# Antibody Fv design against a Marinilactibacillus heavy-metal-associated domain

The target was a heavy-metal-associated domain-containing protein from Marinilactibacillus, possibly one domain of a longer chain.

Target sequence: MKQQLTIKGMKCEGCVNNVQQNLASISTVEKVSVDLDNQTADVDSLTGITEEEAQEALAATAYQVTAIQ

Starting Fv: VH: QVQLVQSGAEVKKPGASVKVSCRASGYRISDRGISWVRQAPGQGLEWMGWINHPLGETDYSQKLQGRVTMTTDTSTNTVYMELRTLQSDDTAVYYCARELTMKNGDKLLLHMRVWGQGTTVTVSS VL: DVVMTQSPLSLPVTLGQPASISCRSSQSLLSSNGVNQLNWFQQGPGQSPRRLIYKVSERASGVPDRFSGSGSGTDFTLKISRVEAEDVGVYYCMQNLQTPLTFGGGTKVEIK

This is the structural model for those sequences.
């Protein structure tokens, strides 16, 4: 299942890696591709994720999920 | 809108088995894992184990190994917990809880988010 | 197994006053990604548990901001800034760093 997240707070390439690692920590997520310029993350998962689940994976970080499509 | 509805109360004799159902609505049980937690009268919460259909995994607490089995029926969107060889100290309220499962190295982090209403199991002579 | 110890066991509180609950773990709850894996659950009378706090200080959806969590390593605290009648019940900490998941013994909050 392929979804795109909009994420506020990504300012550098270190942020990209951090967002990628935290979203990929969701056990059913297979692939994460982060676009710093567009402030998005493309997520490929077995069973989909919700906005709340994505935010839970990014909790205790500076990043905020604002949309999922 | 995610809900977990459990089967009704059970009274059992020592040595018998019980099978508690947990029917999900608002999502498919093939999409997330389920933990089982029990609570003896007047006591705290005890994690029993989990079944994770997306990963094809189960894990049971060491205390209950050999006596507990967790299964799924995707056609009815229902998870089952069977506890065998019941003793009086198995008297408890049994809860199912839906999870988000995350990874931490080789370990899995279980995030229990939505709980069923509980099923009272009484084991008495 | 990680042992979780709560105090106090019973906490009578006047409505509108603060409450504070302590939880200690037998080992650090810090995961390899730098996040402490400590949760708080609330169980009202005759109700199922519900999650209040995860990752030490993050409120679950729908949880009022009068609930806050803090701590690190092995020592954690749940605070209720102004206790309301609906806050009566038993509060449990739980670690989800590793299986078996383990809970504290509970703290019963009641109105005096």
């Amino acid at each position: 299942m392929k979804q795109q997240l909009t994420i506020k707070g990504m300012k550098c390439e270190g942020c990209v890696n951090n967002v990628q690692q935290n979203l990929a920590s969701i056990s059913t997520v297979e692939k994460v591709s982060v676009d710093l310029d567009n402030q998005t993350a493309d997520v490929d998962s077995l069973t989909g994720i919700t906005e709340e689940e994505a935010q839970e994976a990014l909790a205790a970080t500076a990043y905020q999920v604002t949309a999922i499509q | 809108q995610v809900q977990l509805v459990q089967s009704g109360a059970e009274v059992k004799k020592p040595g018998a088995s019980v099978k508690v159902s947990c029917r999900a609505s608002g999502y498919r049980i093939s999409d997330r894992g389920i933990s089982w937690v029990r609570q003896a009268p007047g006591q705290g919460l005890e994690w029993m184990g989990w079944i994770n259909h997306p990963l094809g995994e189960t894990d049971y607490s060491q205390k209950l190994q050999g006596r507990v089995t967790m299964t799924t029926d995707t056609s009815t969107n229902t998870v089952y917990m069977e506890l065998r060889t019941l003793q009086s100290d198995d008297t408890a309220v049994y809860y199912c809880a839906r999870e988000l499962t995350m990874k931490n190295g080789d370990k899995l982090l279980l995030h229990m988010r939505v709980w069923g209403q509980g099923t009272t199991v009484t084991v008495s002579s | 197994d990680v042992v979780m110890t709560q105090s106090p066991l019973s906490l009578p509180v006047t409505l509108g006053q603060p409450a504070s609950i302590s939880c200690r773990s037998s080992q650090s709850l810090l995961s390899s990604n730098g996040v402490n894996q400590l949760n708080w659950f609330q169980q009202g009378p005759g109700q199922s548990p519900r999650r209040l706090i995860y990752k030490v200080s993050e409120r679950a959806s729908g949880v009022p901001d009068r609930f806050s969590g803090s701590g690190s390593g092995t020592d954690f605290t749940l605070k209720i800034s102004r206790v309301e009648a609906e806050d009566v019940g038993v509060y449990y900490c739980m670690q989800n760093l590793q299986t078996p998941l383990t809970f504290g013994g509970g703290t019963k909050v009641e109105i005096k």

The site comprised A24 through V29 and L46 through T50, both mostly loop, an acidic helix bearing E52, E53, Q55, E56 and A57, and the following loop residues A59 and A60. Antibody residues carry a VH or VL prefix and are numbered sequentially along each chain; unprefixed residues are the target's.

Nothing was made or measured: all structures and binding effects were computed. Each step was compared with the baseline, the best design up to that point.

## Step 1: VH R32K/H111Y

VH R32K/H111Y was predicted to bind much more weakly. In the baseline, VH R32 hydrogen-bonded to T47 and the G48 backbone and formed a salt bridge with E53, while VH H111 hydrogen-bonded to E56. The variant had no reliable pose, leaving the cause unresolved.

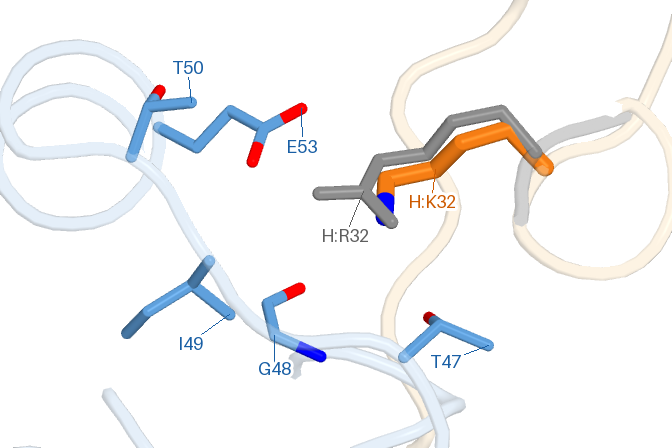
VH R32K, overlaid on the earlier pose, near T47, G48 and E53, with the old side chain gray, the new one orange and target residues blue. The close-ups each come from a single predicted structure, whose polar contacts are dashed; only those that persist from model to model count as bonds in the text.

## Step 2: VH I34V and VL T99R

The calculation favored VH I34V with VL T99R, and the pair became the baseline. Neither position touched the target steadily, before or after. Elsewhere, VH K103 gained packing against S25 and VL K55 lost it against A59, which did not clearly explain the improvement.

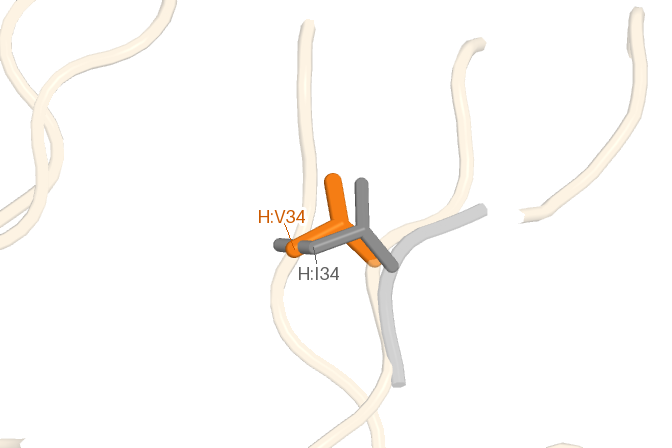
VH I34V, with no target residue close enough to be drawn.

## Step 3: VH L55I/T101A/R113K

Predicted binding was weaker with VH L55I/T101A/R113K. VH A101 kept the backbone hydrogen bonds to S27 but lost threonine's packing there. VH K113 still paired with E56 but no longer with E52, and VH H111 lost its hydrogen bond to E56. VH I55, like leucine, only grazed S27.

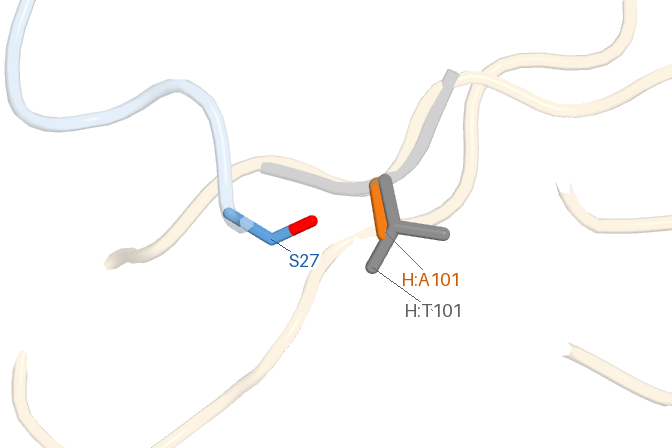
VH T101A beside S27.

## Step 4: VH D31L and VL Y54I/S61R

VH D31L with VL Y54I/S61R was strongly disfavored by the calculation. VH L31 still lay against T47, but the backbone hydrogen bond was gone. VL I54 touched E56 without reaching A59 as tyrosine had. New packing of VL R61 on E52 apparently could not compensate.

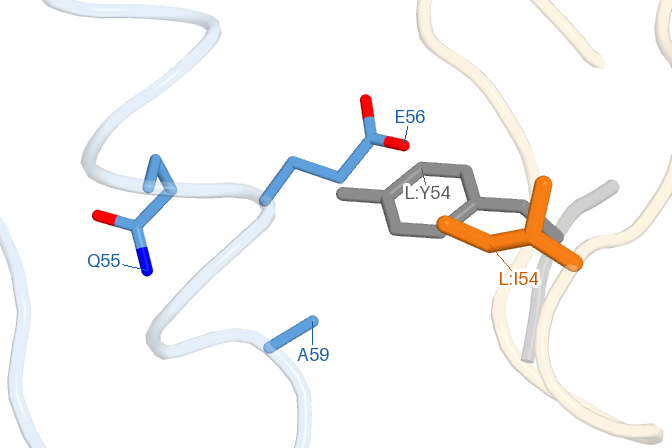
VL Y54I near Q55, E56 and A59.

## Step 5: VH D31Q/L55F/R113Y

VH D31Q/L55F/R113Y made predicted binding much weaker. VH Q31 preserved the T47 contacts, and VH F55 added packing on S27 and T28. VH Y113 rested on E53, giving up arginine's salt bridges to E52 and E56. That was the most visible loss, though the replacements' effects could not be separated.

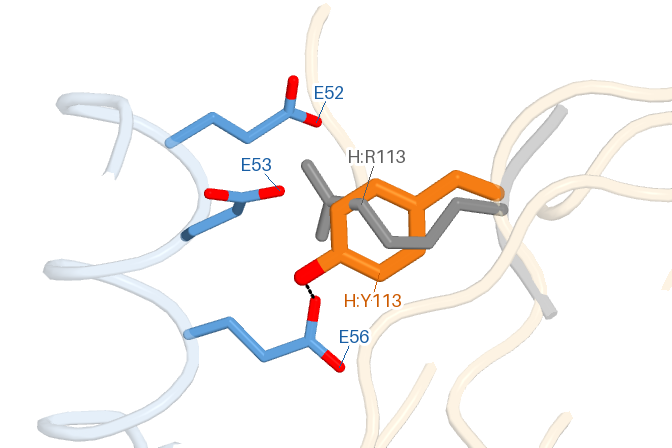
VH R113Y near E52, E53 and E56.

## Step 6: VH L55K/T101S

The VH L55K/T101S variant was predicted to bind more weakly. Serine at VH 101 kept the backbone bonds to S27 but, like alanine, did not pack there, suggesting that threonine's branched shape mattered. VH K55 made no steady contact, and VH D31 lost its backbone bond to T47.

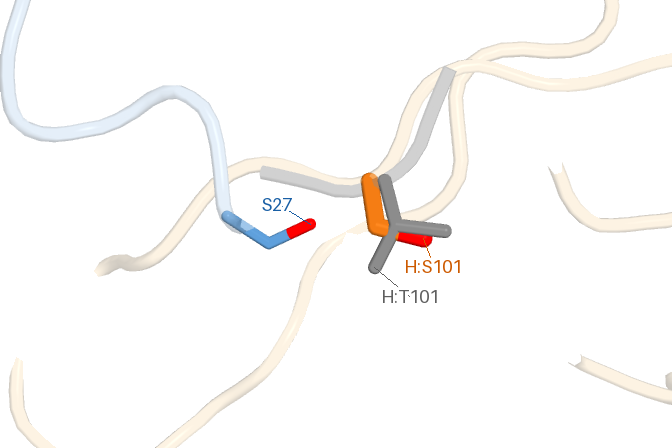
VH T101S beside S27.

## Step 7: VH R98A/H111N and VL K55H

For VH R98A/H111N with VL K55H, predicted binding was far weaker. No dependable pose emerged. VH R98 had paired with E53, VH H111 had bonded to E56, and VL K55 to the E56 backbone. Removing so much positive charge opposite an acidic helix was a plausible cause.

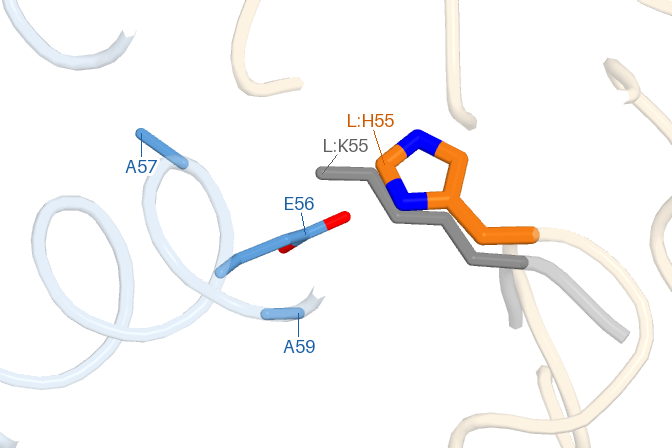
VL K55H near E56, A57 and A59.

## Step 8: VH D31Y/T101N/K103L

The calculation strongly disfavored VH D31Y/T101N/K103L. The complex could not be modelled with confidence. VH D31 had held T47, while VH T101 and VH K103 had bonded backbone to backbone with S27 and S25, respectively. The new side chains may have disturbed that close fit.

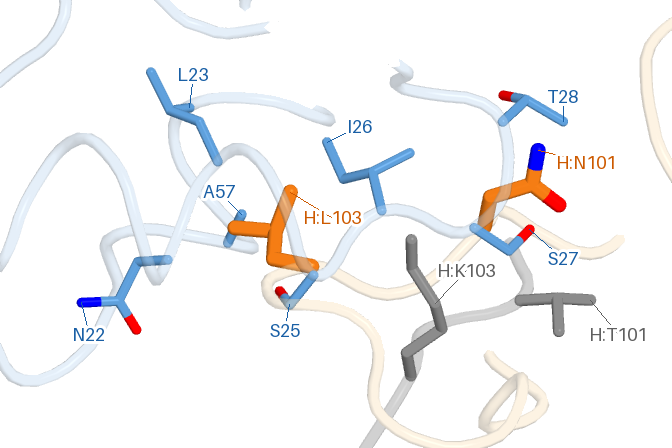
VH K103L and VH T101N, overlaid on the earlier pose, near S25, I26 and S27.

## Step 9: VH T101V/M102L/L108Y

VH T101V/M102L/L108Y was predicted to bind more tightly and was carried forward. Valine, branched like threonine, kept both the backbone bonds and the packing at S27, so the hydroxyl appeared dispensable. VH L102 packed on I26 and A57, a nonpolar pair suited to leucine, where methionine had touched S25 and A57. VH Y108 and the unchanged VH L55 gained packing on S27. The credit belonged to the set.

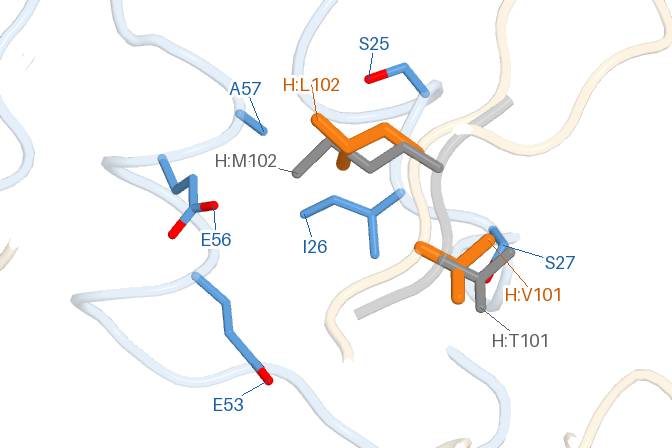
VH M102L and VH T101V near S25, I26, S27 and A57.

## Step 10: VH P54V/T58I and VL E58N

Predicted binding was stronger with VH P54V/T58I and VL E58N, which joined the baseline. Proline at VH 54 had packed only on T47; valine also reached T28 and L46, plausibly covering more nonpolar surface. VH 58 remained out of steady contact. VL N58 stayed against A59 but lost glutamate's hydrogen bond to the A60 backbone.

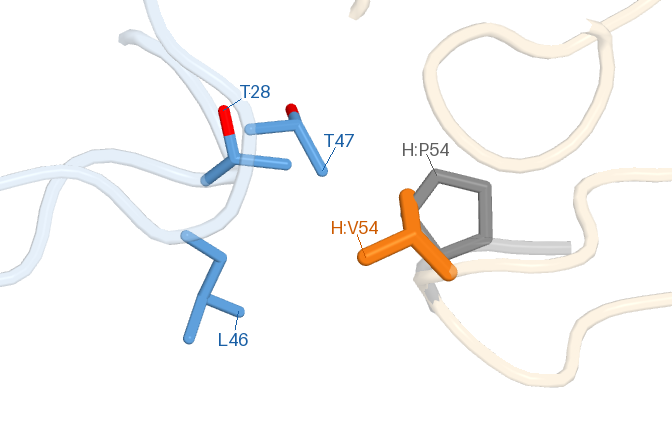
VH P54V near T28, L46 and T47.

## Step 11: VH D31E/R32Q/L102Y

VH D31E/R32Q/L102Y was predicted to bind far more weakly. VH Q32 merely brushed S27 and T28, abandoning arginine's bonds to T47, G48 and E53, and VH E31 lost the backbone bond to T47. These losses probably outweighed the added contacts of VH Y102 with S25 and the A57 backbone.

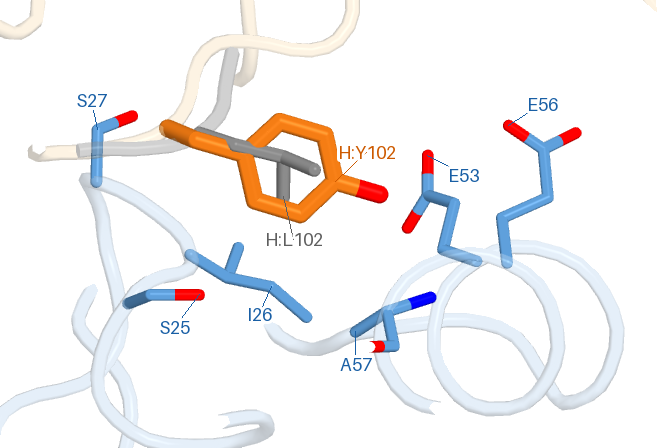
VH L102Y near S25, I26 and A57.

## Step 12: VH L102P and VL Y54N

Combining VH L102P with VL Y54N gave much weaker predicted binding. The pose was uncertain. VH L102 had packed on I26 and A57, and VL Y54 on E56. Both replacements were smaller, and proline may also have strained the stretch of CDR-H3 that paired with the target backbone.

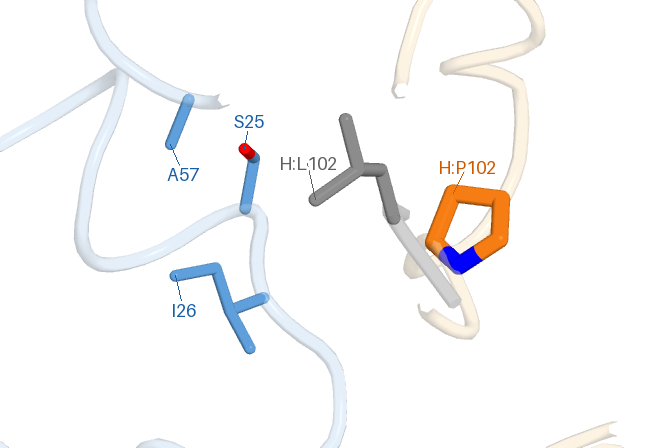
VH L102P near S25, I26 and A57.

## Step 13: VH R32K and VL N58F/Q98E

VH R32K with VL N58F/Q98E was disfavored by the calculation. VH K32 retained the E53 salt bridge but not the hydrogen bonds to T47 and G48, suggesting that charge alone could not replace arginine's broad guanidinium group. VL F58 added packing on A60, VH V54 lost T28, and VL 98 still made no steady contact.

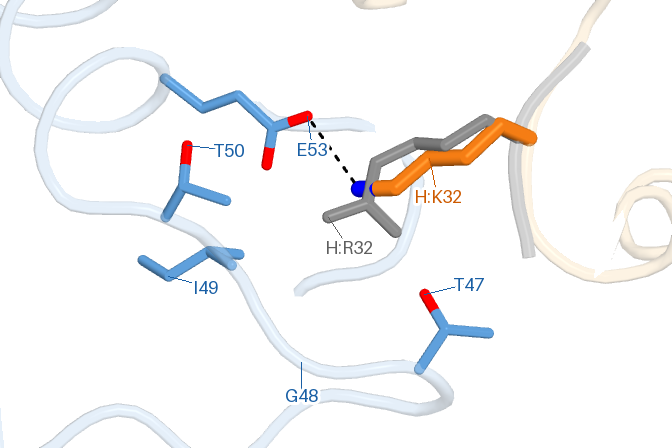
VH R32K near T47, G48 and E53.

## Step 14: VH N52L/H111Y/R113M

VH N52L/H111Y/R113M left predicted binding about the same, and the baseline was retained. VH Y111 lost the hydrogen bond to E56, and VH L52 only skimmed S27. VH M113 traded salt bridges for packing on E52 and E53, while VH L55 gained T28 and VH L100 gained I26. Packing may have offset the polar losses. Tolerance of VH H111Y here cast suspicion on VH R32K in step 1, although the backgrounds differed.

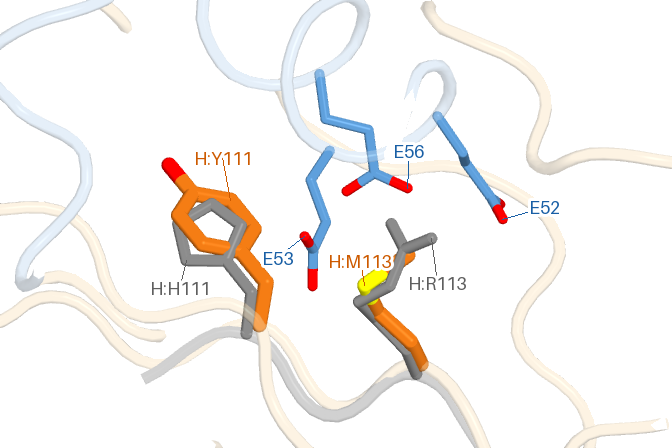
VH R113M and VH H111Y near E52, E53 and E56.

## Step 15: VH S30N/L55I/R113A

With VH S30N/L55I/R113A, predicted binding was weaker. VH 30 remained without steady contact, and VH I55 packed on S27 as leucine had. VH A113 lost the salt bridges to E52 and E56 and, unlike methionine, offered no packing in return, the likeliest explanation.

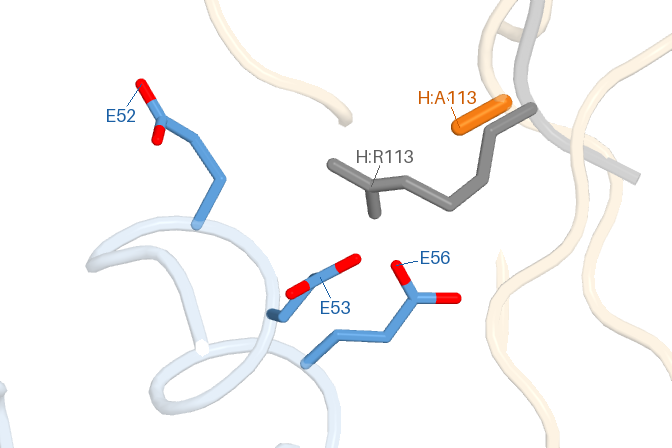
VH R113A near E52, E53 and E56.

## Step 16: VH R32K/L55T and VL N58D

VH R32K/L55T with VL N58D was strongly disfavored by the calculation. No trustworthy pose was found. The replacements again removed the arginine linking T47, G48 and E53, shortened the side chain against S27, and added negative charge where VL N58 had touched A59. Their separate effects were unknown.

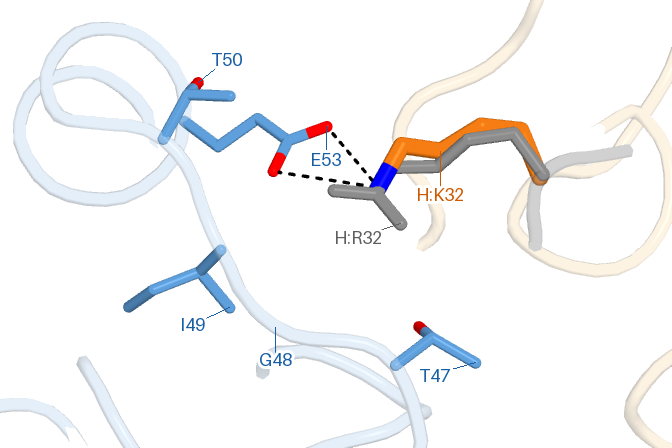
VH R32K near T47, G48 and E53.

## Step 17: VH L102R/R113N and VL Y54N

Predicted binding was much weaker for VH L102R/R113N with VL Y54N. The Fv could not be placed reliably. Arginine was probably a poor match for I26 and A57, and asparagine could reproduce neither the salt bridges of VH R113 nor the broad face that VL Y54 had laid against E56.

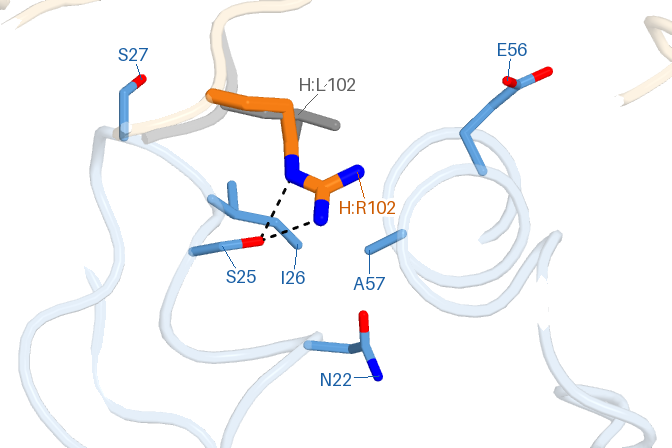
VH L102R near S25, I26 and A57.

## Step 18: VH V54W/H111K

VH V54W/H111K was predicted to bind much more weakly. Its pose was unresolved. Tryptophan may have been too bulky where VH V54 had fitted against T28, L46 and T47, but the histidine that had bonded to E56 was replaced at the same time.

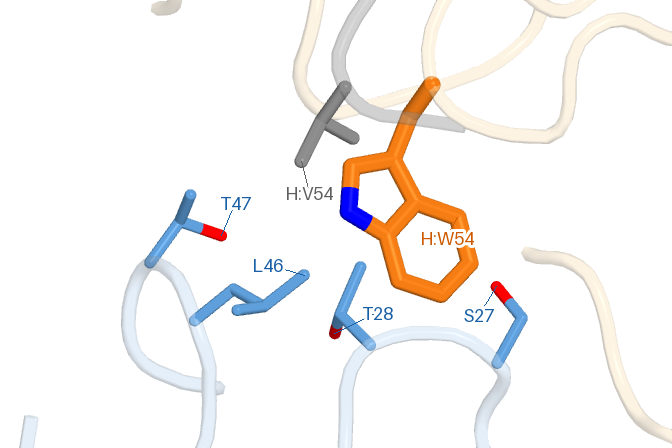
VH V54W near T28, L46 and T47.

## The final design

The best design came from step 10 and carried VH I34V/P54V/T58I/T101V/M102L/L108Y and VL E58N/T99R. It was predicted to bind much more tightly than the starting Fv, with a confidently modelled interface.

Final Fv: VH: QVQLVQSGAEVKKPGASVKVSCRASGYRISDRGVSWVRQAPGQGLEWMGWINHVLGEIDYSQKLQGRVTMTTDTSTNTVYMELRTLQSDDTAVYYCARELVLKNGDKYLLHMRVWGQGTTVTVSS VL: DVVMTQSPLSLPVTLGQPASISCRSSQSLLSSNGVNQLNWFQQGPGQSPRRLIYKVSNRASGVPDRFSGSGSGTDFTLKISRVEAEDVGVYYCMQNLQRPLTFGGGTKVEIK

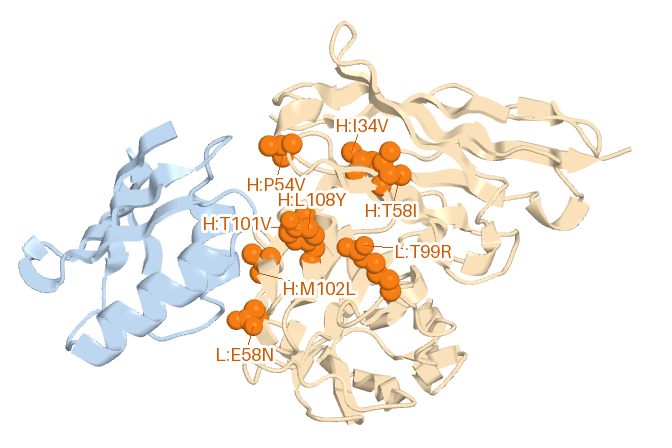
The final complex, with the target pale blue, the Fv pale orange and side chains that differ from the start as orange spheres.

## What the predictions favored

Replacements always came in groups, so these preferences were inferred.

At the acidic helix, the predictions favored positive partners: VH R32 and VH R98 for E53, VH R113 for E52 and E56, and VL R51 for E56. Arginine at VH 32 also bonded to T47 and G48, and every variant replacing it fared worse. VH 111 and VH 113 allowed some latitude, since tyrosine and methionine there were tolerated together in one variant.

Along S25 through S27, the predictions favored backbone pairing by VH 101 and VH K103, with branched valine or threonine at VH 101 and VH Y108 alongside. Moderately sized nonpolar side chains suited the nearby surfaces: leucine at VH 102 against I26 and A57, and valine at VH 54 against T28, L46 and T47. Keeping VH D31 at T47 and aromatic VL Y54 at E56 was also favored.

The changes to avoid, on these predictions, were lysine or glutamine at VH 32; alanine, serine or asparagine at VH 101; proline, arginine or tyrosine at VH 102; tryptophan at VH 54; and short side chains at VH 113 or VL 54.